# Substitutions in a nanobody against LptE

A helical surface that mixes charged, polar and oily side chains poses a problem of matching: a binder must cover the nonpolar patches while replacing the hydrogen bonds that polar groups make with water. Such a site lies on the LPS assembly lipoprotein LptE from Thioalkalivibrio, where helices meet the edge of a sheet.

The target sequence is: MPPQMERTWLTGMNANHGFARELSGLLRAGGVTLVDSREASTAEFRVQRLTTGRRVLSVGGDARVSEYELYMVLEYEVRGRGSEWALEPVTLNITREYVHDPLLVLSQGEQEQALREAMERDLAQLVMFRLQAAR

The starting nanobody is: QVQLQESGGGLVQAGGSLRLSCAASGSTFRILAMGWYRQAPGKEREFVAGIASLGSTSYADSVKGRFTISRDNDTVYLQMNSLKPEDTAVYYCAADIGYDSPSSGGFDYWGQGTQVTVSS

Co-folded model of the target and the binder:
Amino acid sequence: MPPQMERTWLTGMNANHGFARELSGLLRAGGVTLVDSREASTAEFRVQRLTTGRRVLSVGGDARVSEYELYMVLEYEVRGRGSEWALEPVTLNITREYVHDPLLVLSQGEQEQALREAMERDLAQLVMFRLQAAR
Amino acid sequence: QVQLQESGGGLVQAGGSLRLSCAASGSTFRILAMGWYRQAPGKEREFVAGIASLGSTSYADSVKGRFTISRDNDTVYLQMNSLKPEDTAVYYCAADIGYDSPSSGGFDYWGQGTQVTVSS
């Protein structure tokens, strides 16, 4: 972890968002102290964009949806407080396909939510890959 | 304890291809995520590619479209196409292990590295 992130202020997203919770957990496990203000921080992790969505991927022979694609786009940057230290801005895109089964509508919603949560964990892990290499 | 072993490095002409592999062994913990880093002489180690627990991938801008990371259980691969002299480096694989106890979310496990040399 960059030493400049010793006390990190996370901004630009709802603290209760699943990605925010996953990233917070990984940062703390990596020895980062999360703070509630710029004044208490040594660095700011700023989310510029966090977009989630779903799109039709394929349609069956009866013109009904057969597959969906879930997607997430994250844009973030990290800057040190009171220094010239900064990491280059990063854009991450992740996608996962899932089969739509109209006979399983209720369990389909639960499966989609579980997949979104797993994607949020993946997204946080991809951020950590880059932060672990940074100096 | 996890041990990581890279293989597949070597000398190749510019425009050529190599496939690196990294096998993880000896673990009683789950390997959550794996990645590739590289270090050229006199430079800092840099991120190349990562693959997360569900299979999501991320690439450094300098390798996008040329390199592909993939994973089969506890083995990670890096397919490197359209190689350039700038890709010359020692390539390291790294792994993030699961949180059982005590918690440790960082990359504590690194391979010894494999040399990739791209001649012009």

Numbering runs sequentially along each chain, following no antibody scheme. All structures and outcomes here are computed, not measured. Each design alters the working design, the best so far, and is compared with it.

## Ala52 to Ser

The binder's Ala52, in CDR2, nestles against target Asp122, Gln125 and Leu126. Serine here is predicted to leave the nanobody far less able to bind. No reliable complex emerges, perhaps because a hydroxyl is costly to bury where a methyl fits.

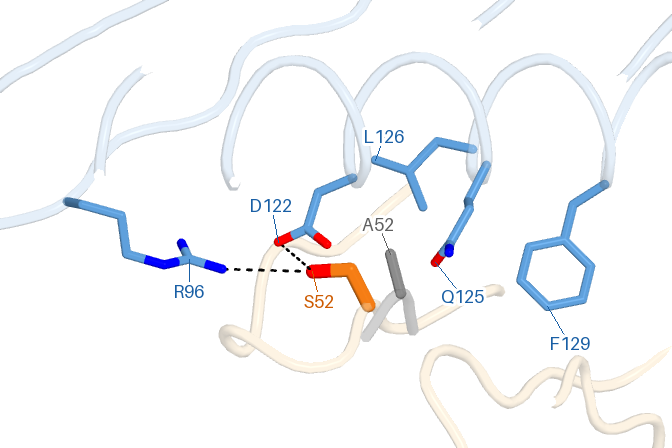
Ala52 to Ser near target Asp122, Gln125 and Leu126, with the old side chain gray, the new orange and target residues blue. Only one of the repeated predictions is pictured each time, with dashes for its possible hydrogen bonds; a bond that most other predictions lack is treated as absent in the text.

## Ser56 to Phe

Ser56 of CDR2 touches target Ile94 and Asp122, hydrogen bonding to the aspartate through both backbone and side chain. The predicted affinity of the phenylalanine variant comes out behind. The ring reaches target Thr95, Arg96 and Met119, but this extra contact apparently cannot repay the loss of both bonds.

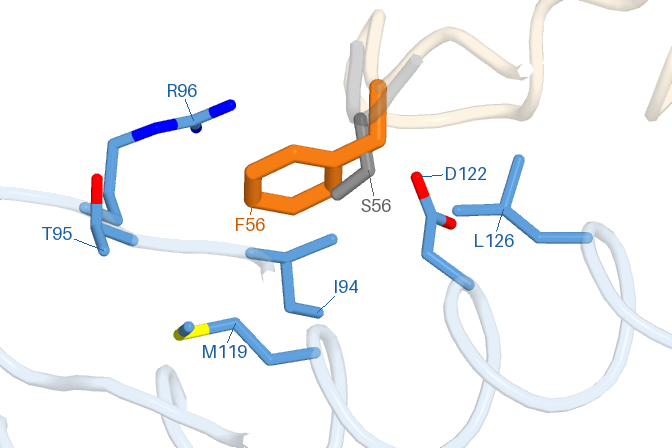
Ser56 to Phe, with target Ile94, Arg96, Met119 and Asp122.

## Asp108 to Met

Asp108, in CDR3, has no steady contact with the target. Methionine is computed to be highly unfavorable for binding. The complex becomes uncertain, which the contacts do not explain.

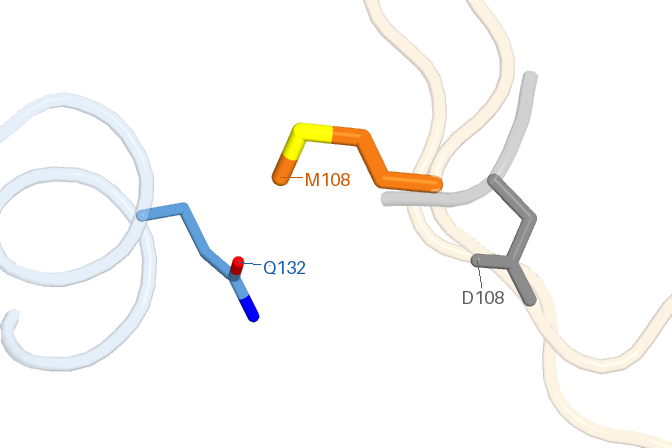
Asp108 to Met, overlaid on the earlier pose, with target Gln132.

## Leu54 to Glu

Leu54 of CDR2 lies against target Arg96, Ala118 and Met119, its backbone bonded to Asp122. The glutamate mutant is expected to bind far less avidly. No dependable pose is found. Although Arg96 offers a positive charge, a carboxylate probably suits neither the nonpolar neighbors nor Asp122.

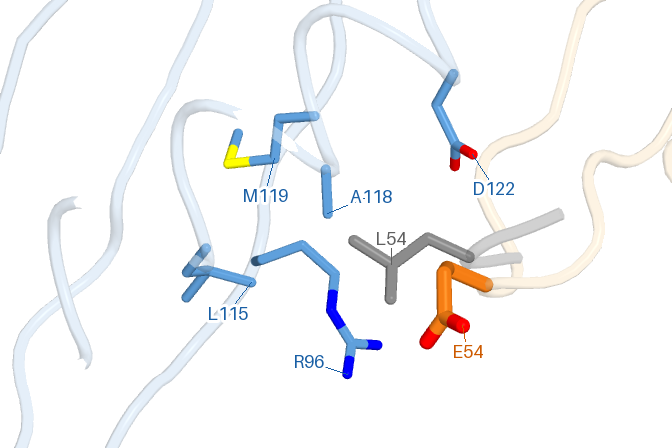
Leu54 to Glu, overlaid on the earlier pose, with target Arg96, Ala118, Met119 and Asp122.

## Gly106 to Asn

Gly106 in CDR3 only grazes target Gln132. Asparagine is predicted to leave the binder much less able to bind. Its placement becomes uncertain; the loop may need glycine's flexibility or small size.

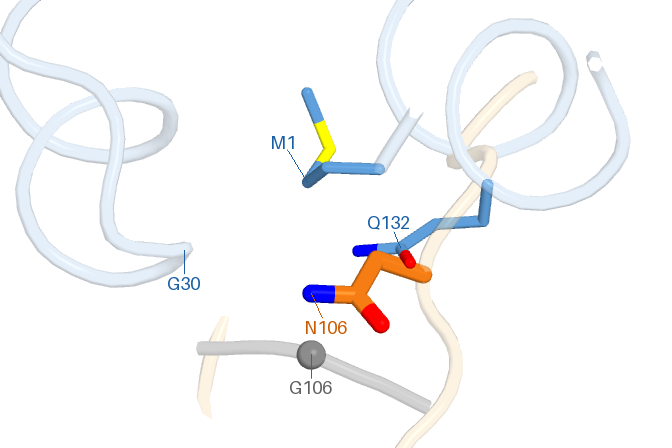
Gly106 to Asn, overlaid on the earlier pose, with target Gly30 and Gln132.

## Ser53 to Tyr

The backbone of CDR2's Ser53 bonds to target Asp122 and Gln125, and its hydroxyl also bonds to Gln125. The tyrosine variant falls behind in modelled affinity. The Asp122 bond survives and binder Ser56 gains one to target Arg96, but the bonds to Gln125 disappear. Tyrosine's hydroxyl probably sits too far out to replace serine's.

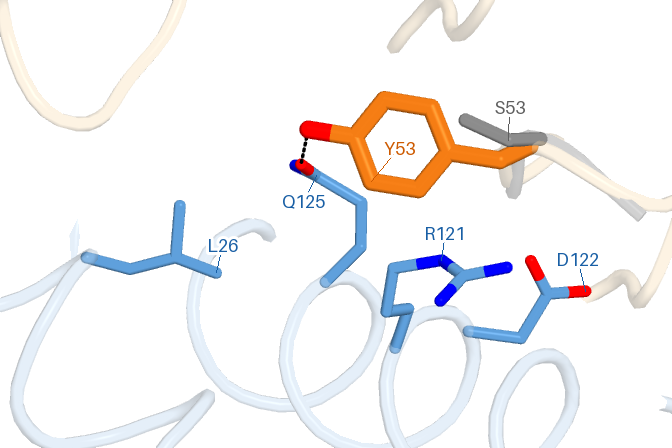
Ser53 to Tyr, with target Asp122 and Gln125.

## Ala52 to Arg

Ala52 sits against target Asp122, Gln125 and Leu126. Arginine is predicted to be strongly unfavorable, and yields no credible complex despite the nearby acid. Together with the serine result, this suggests a spot that needs something both small and nonpolar.

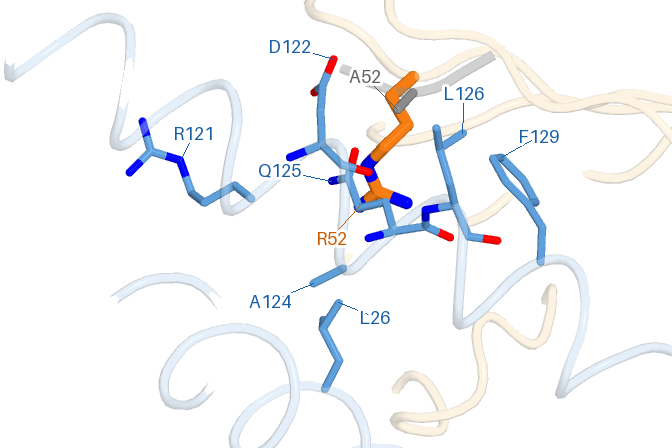
Ala52 to Arg, overlaid on the earlier pose, with target Asp122, Gln125 and Leu126.

## Leu32 to Gly

Leu32, in CDR1, just brushes target Gln125. The glycine mutant should, by prediction, bind far less avidly. No firm pose remains. So light a contact hardly accounts for this, and removing the side chain may also loosen the loop.

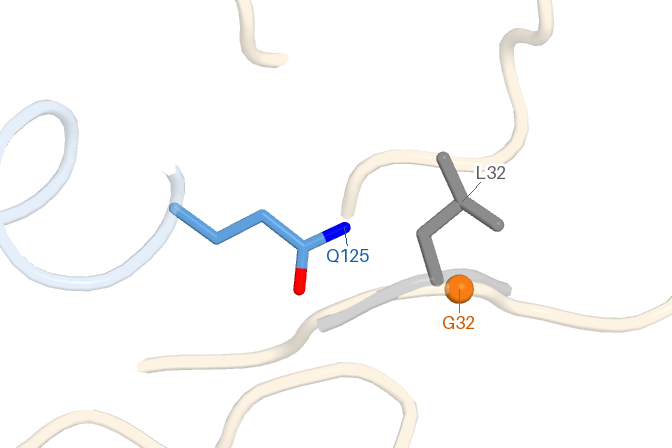
Leu32 to Gly, with target Gln125.

## Gly55 to Lys

Gly55 of CDR2 makes a backbone hydrogen bond to target Asp122. Lysine is expected to leave the nanobody far less able to bind. The bond is lost and the lysine scarcely meets Asp122, though binder Leu32 and Ala94 gain contacts. The turn may depend on backbone angles that glycine adopts most easily.

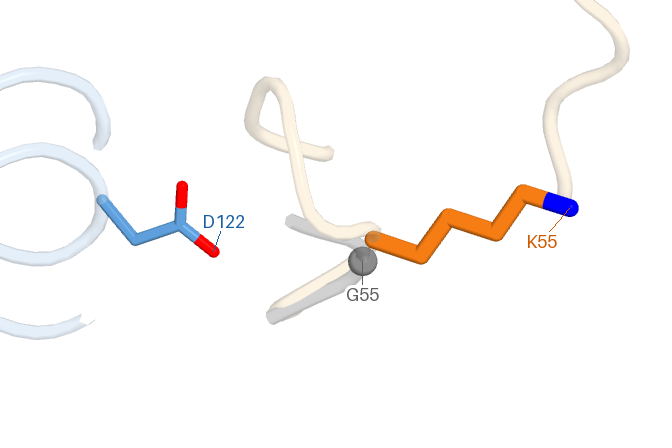
Gly55 to Lys, with target Asp122.

## Ser56 to Ala

Ser56 touches target Ile94 and offers both backbone and hydroxyl to Asp122. In computed affinity, the alanine variant trails the working design. It keeps the packing and the backbone bond, which points to the missing hydroxyl bond as the cost.

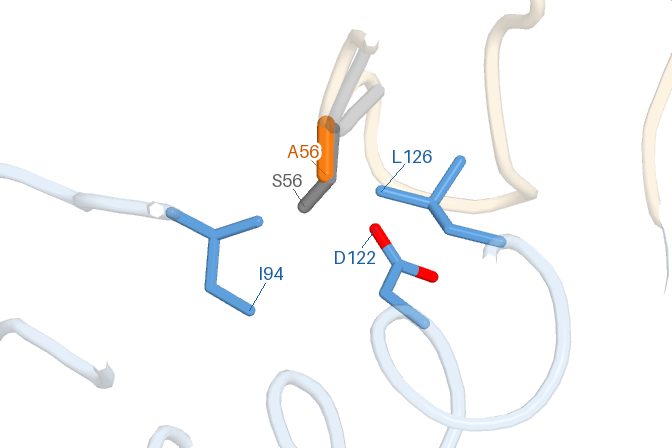
Ser56 to Ala, with target Ile94 and Asp122.

## Tyr99 to Trp

Tyr99 of CDR3 rests on target Leu26. Tryptophan is predicted to be unfavorable for binding. It still meets Leu26, and binder Ser56 gains a bond to target Arg96, so the contacts leave the decline unexplained.

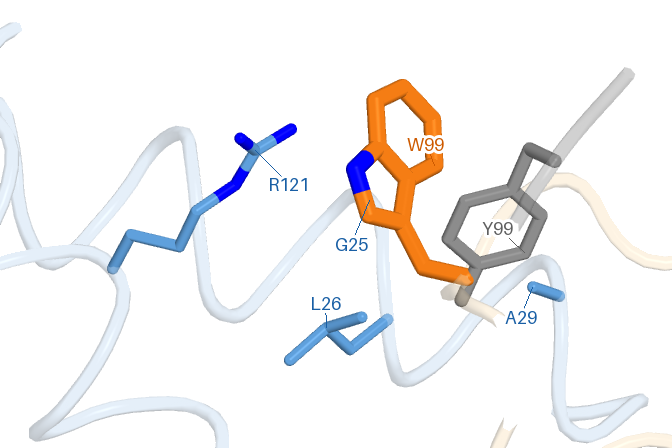
Tyr99 to Trp, with the old binder overlaid on the new pose, beside target Leu26.

## Phe107 to Asp

Phe107 in CDR3 lies against target Phe129 and Gln132. The aspartate mutant is expected to bind more avidly, and it becomes the working design.

Asp107 only skims Gln132, and the pose shifts. Binder Leu32 settles against target Gln125, Leu54 against Asp122 and Ala94 against Phe129. Meanwhile binder Tyr37 loses its bond to the Phe129 backbone, Ser53 its bond to Asp122, and Leu54 its packing with Arg96. Removing the ring may let the nanobody seat itself better, though no single contact explains the gain.

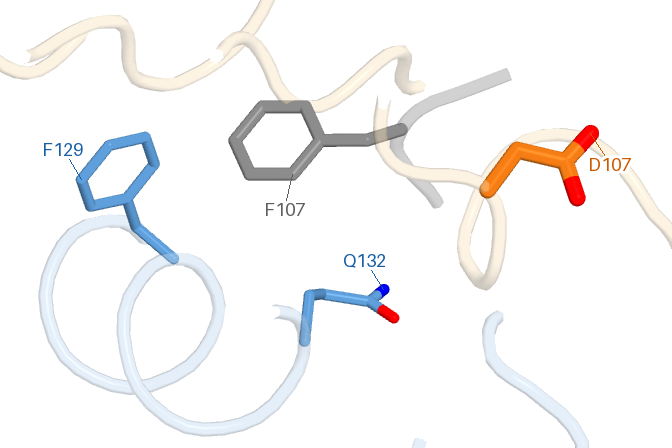
Phe107 to Asp, with target Phe129 and Gln132.

## Ser56 to Phe alongside Asp107

In the new working design, Ser56 still touches target Ile94 and bonds to Asp122. Phenylalanine is now predicted to leave the binder far less able to bind. The ring again trades those bonds for wider contact. The pose also moves, and binder Ser53 exchanges its bonds to target Gln125 for bonds to Asp122, a disruption that may explain the steeper penalty.

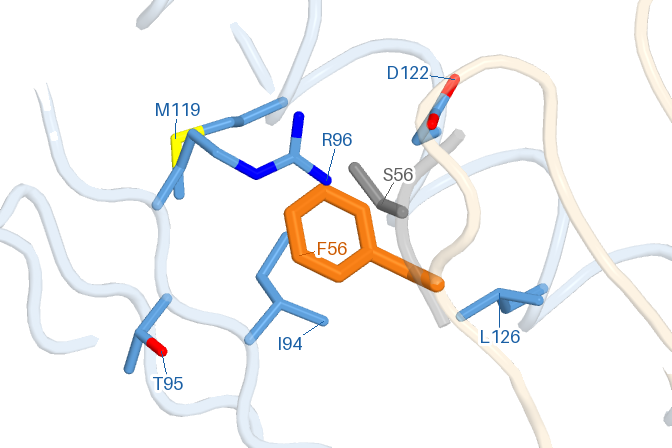
Ser56 to Phe, with target Ile94, Thr95, Arg96, Met119 and Asp122.

## Gly105 to Leu

Gly105 of CDR3 lightly touches target Ala29, Gly30 and Gln132. The leucine variant comes out far behind in predicted affinity. No trustworthy complex forms, plausibly because the loop passes too close to the target to admit a bulky side chain.

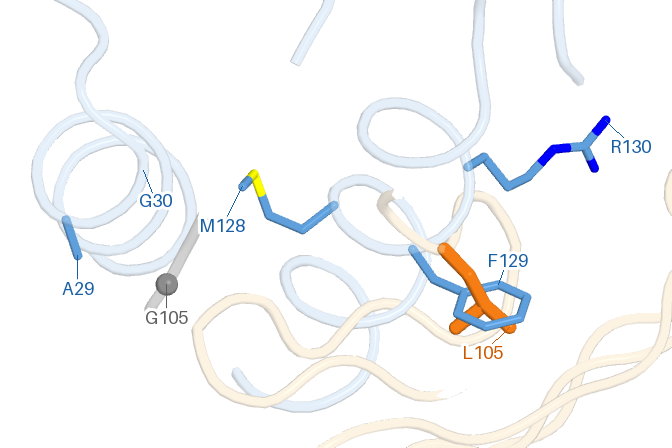
Gly105 to Leu, overlaid on the earlier pose, with target Ala29, Gly30 and Phe129.

## Asp96 to Thr

The binder's Asp96, in CDR3, contacts target Phe129 and Gln132 and bonds to the Phe129 backbone. Threonine is computed to be about neutral for binding, and the working design keeps aspartate. Thr96 bonds to Gln132 instead, while binder Leu54 gains contact with target Arg121, so gains and losses may roughly cancel.

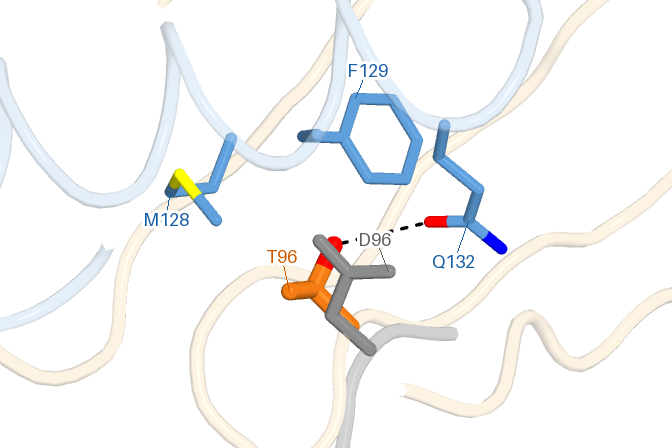
Asp96 to Thr, with target Phe129 and Gln132.

## Gly35 to Phe

Gly35, at the end of CDR1, makes faint contact with target Phe129. The phenylalanine mutant is expected to bind much less avidly. No convincing pose results; the added ring probably fills space that Phe129 needs.

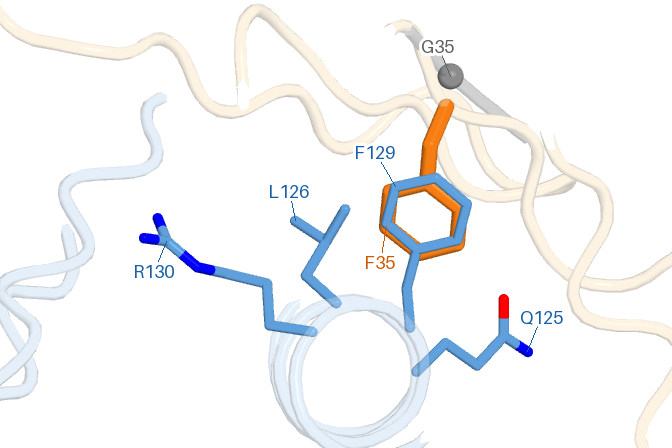
Gly35 to Phe, overlaid on the earlier pose, with target Leu126 and Phe129.

## Leu32 to Arg

Leu32 now rests against target Gln125. Arginine is predicted to leave the nanobody better able to bind, and it is carried forward. Arg32 keeps that contact and extends to target Leu26, although binder Asp96 loses its packing with Phe129. No salt bridge to the target appears, so reach seems more important than charge, consistent with glycine's poor showing here.

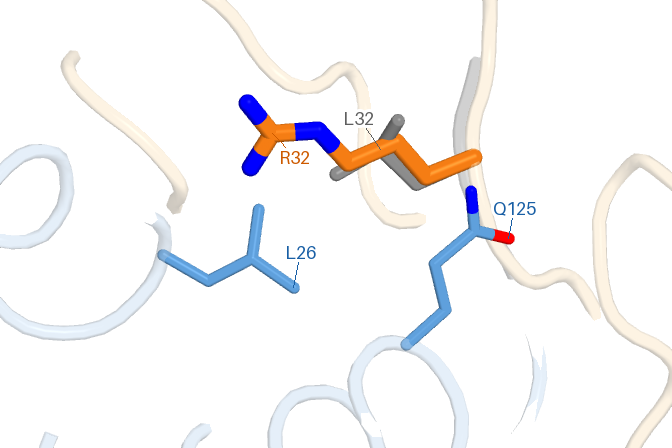
Leu32 to Arg, with target Leu26 and Gln125.

## What the site asks of a binder

The best design combines Phe107 to Asp with Leu32 to Arg. It is predicted to bind far better than the starting nanobody, with a confidently modelled interface.

Its sequence is: QVQLQESGGGLVQAGGSLRLSCAASGSTFRIRAMGWYRQAPGKEREFVAGIASLGSTSYADSVKGRFTISRDNDTVYLQMNSLKPEDTAVYYCAADIGYDSPSSGGDDYWGQGTQVTVSS

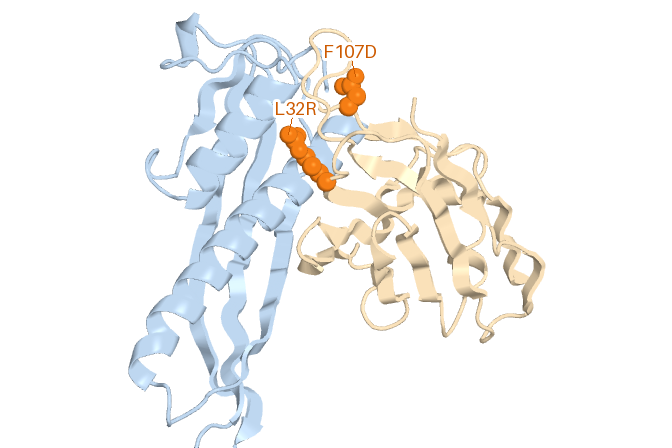
The final complex, with the target pale blue, the binder pale orange and the substituted side chains as orange spheres.

The predictions favor a compact CDR2 fitted to target Asp122 and Gln125. On the binder, this means a small nonpolar Ala52, short hydroxyl side chains at 53 and 56, a nonpolar Leu54, and Gly55 presenting its backbone. Around target Phe129, binder Ala33, Tyr37, Phe47 and Ala94 provide nonpolar cover, and Gly35 appears to leave necessary room. A long side chain at binder position 32, spanning target Gln125 and Leu26, is favored, as is aspartate over phenylalanine at 107. Position 96 accepts aspartate or threonine.

The predictions disfavor trading CDR2's hydrogen bonds for aromatic bulk, adding charge at 52, 54 or 55 merely because an opposite charge lies nearby, and enlarging Tyr99. They also favor keeping Gly105, Gly106 and Asp108, whose slight or unsteady contacts when tested understate their apparent importance.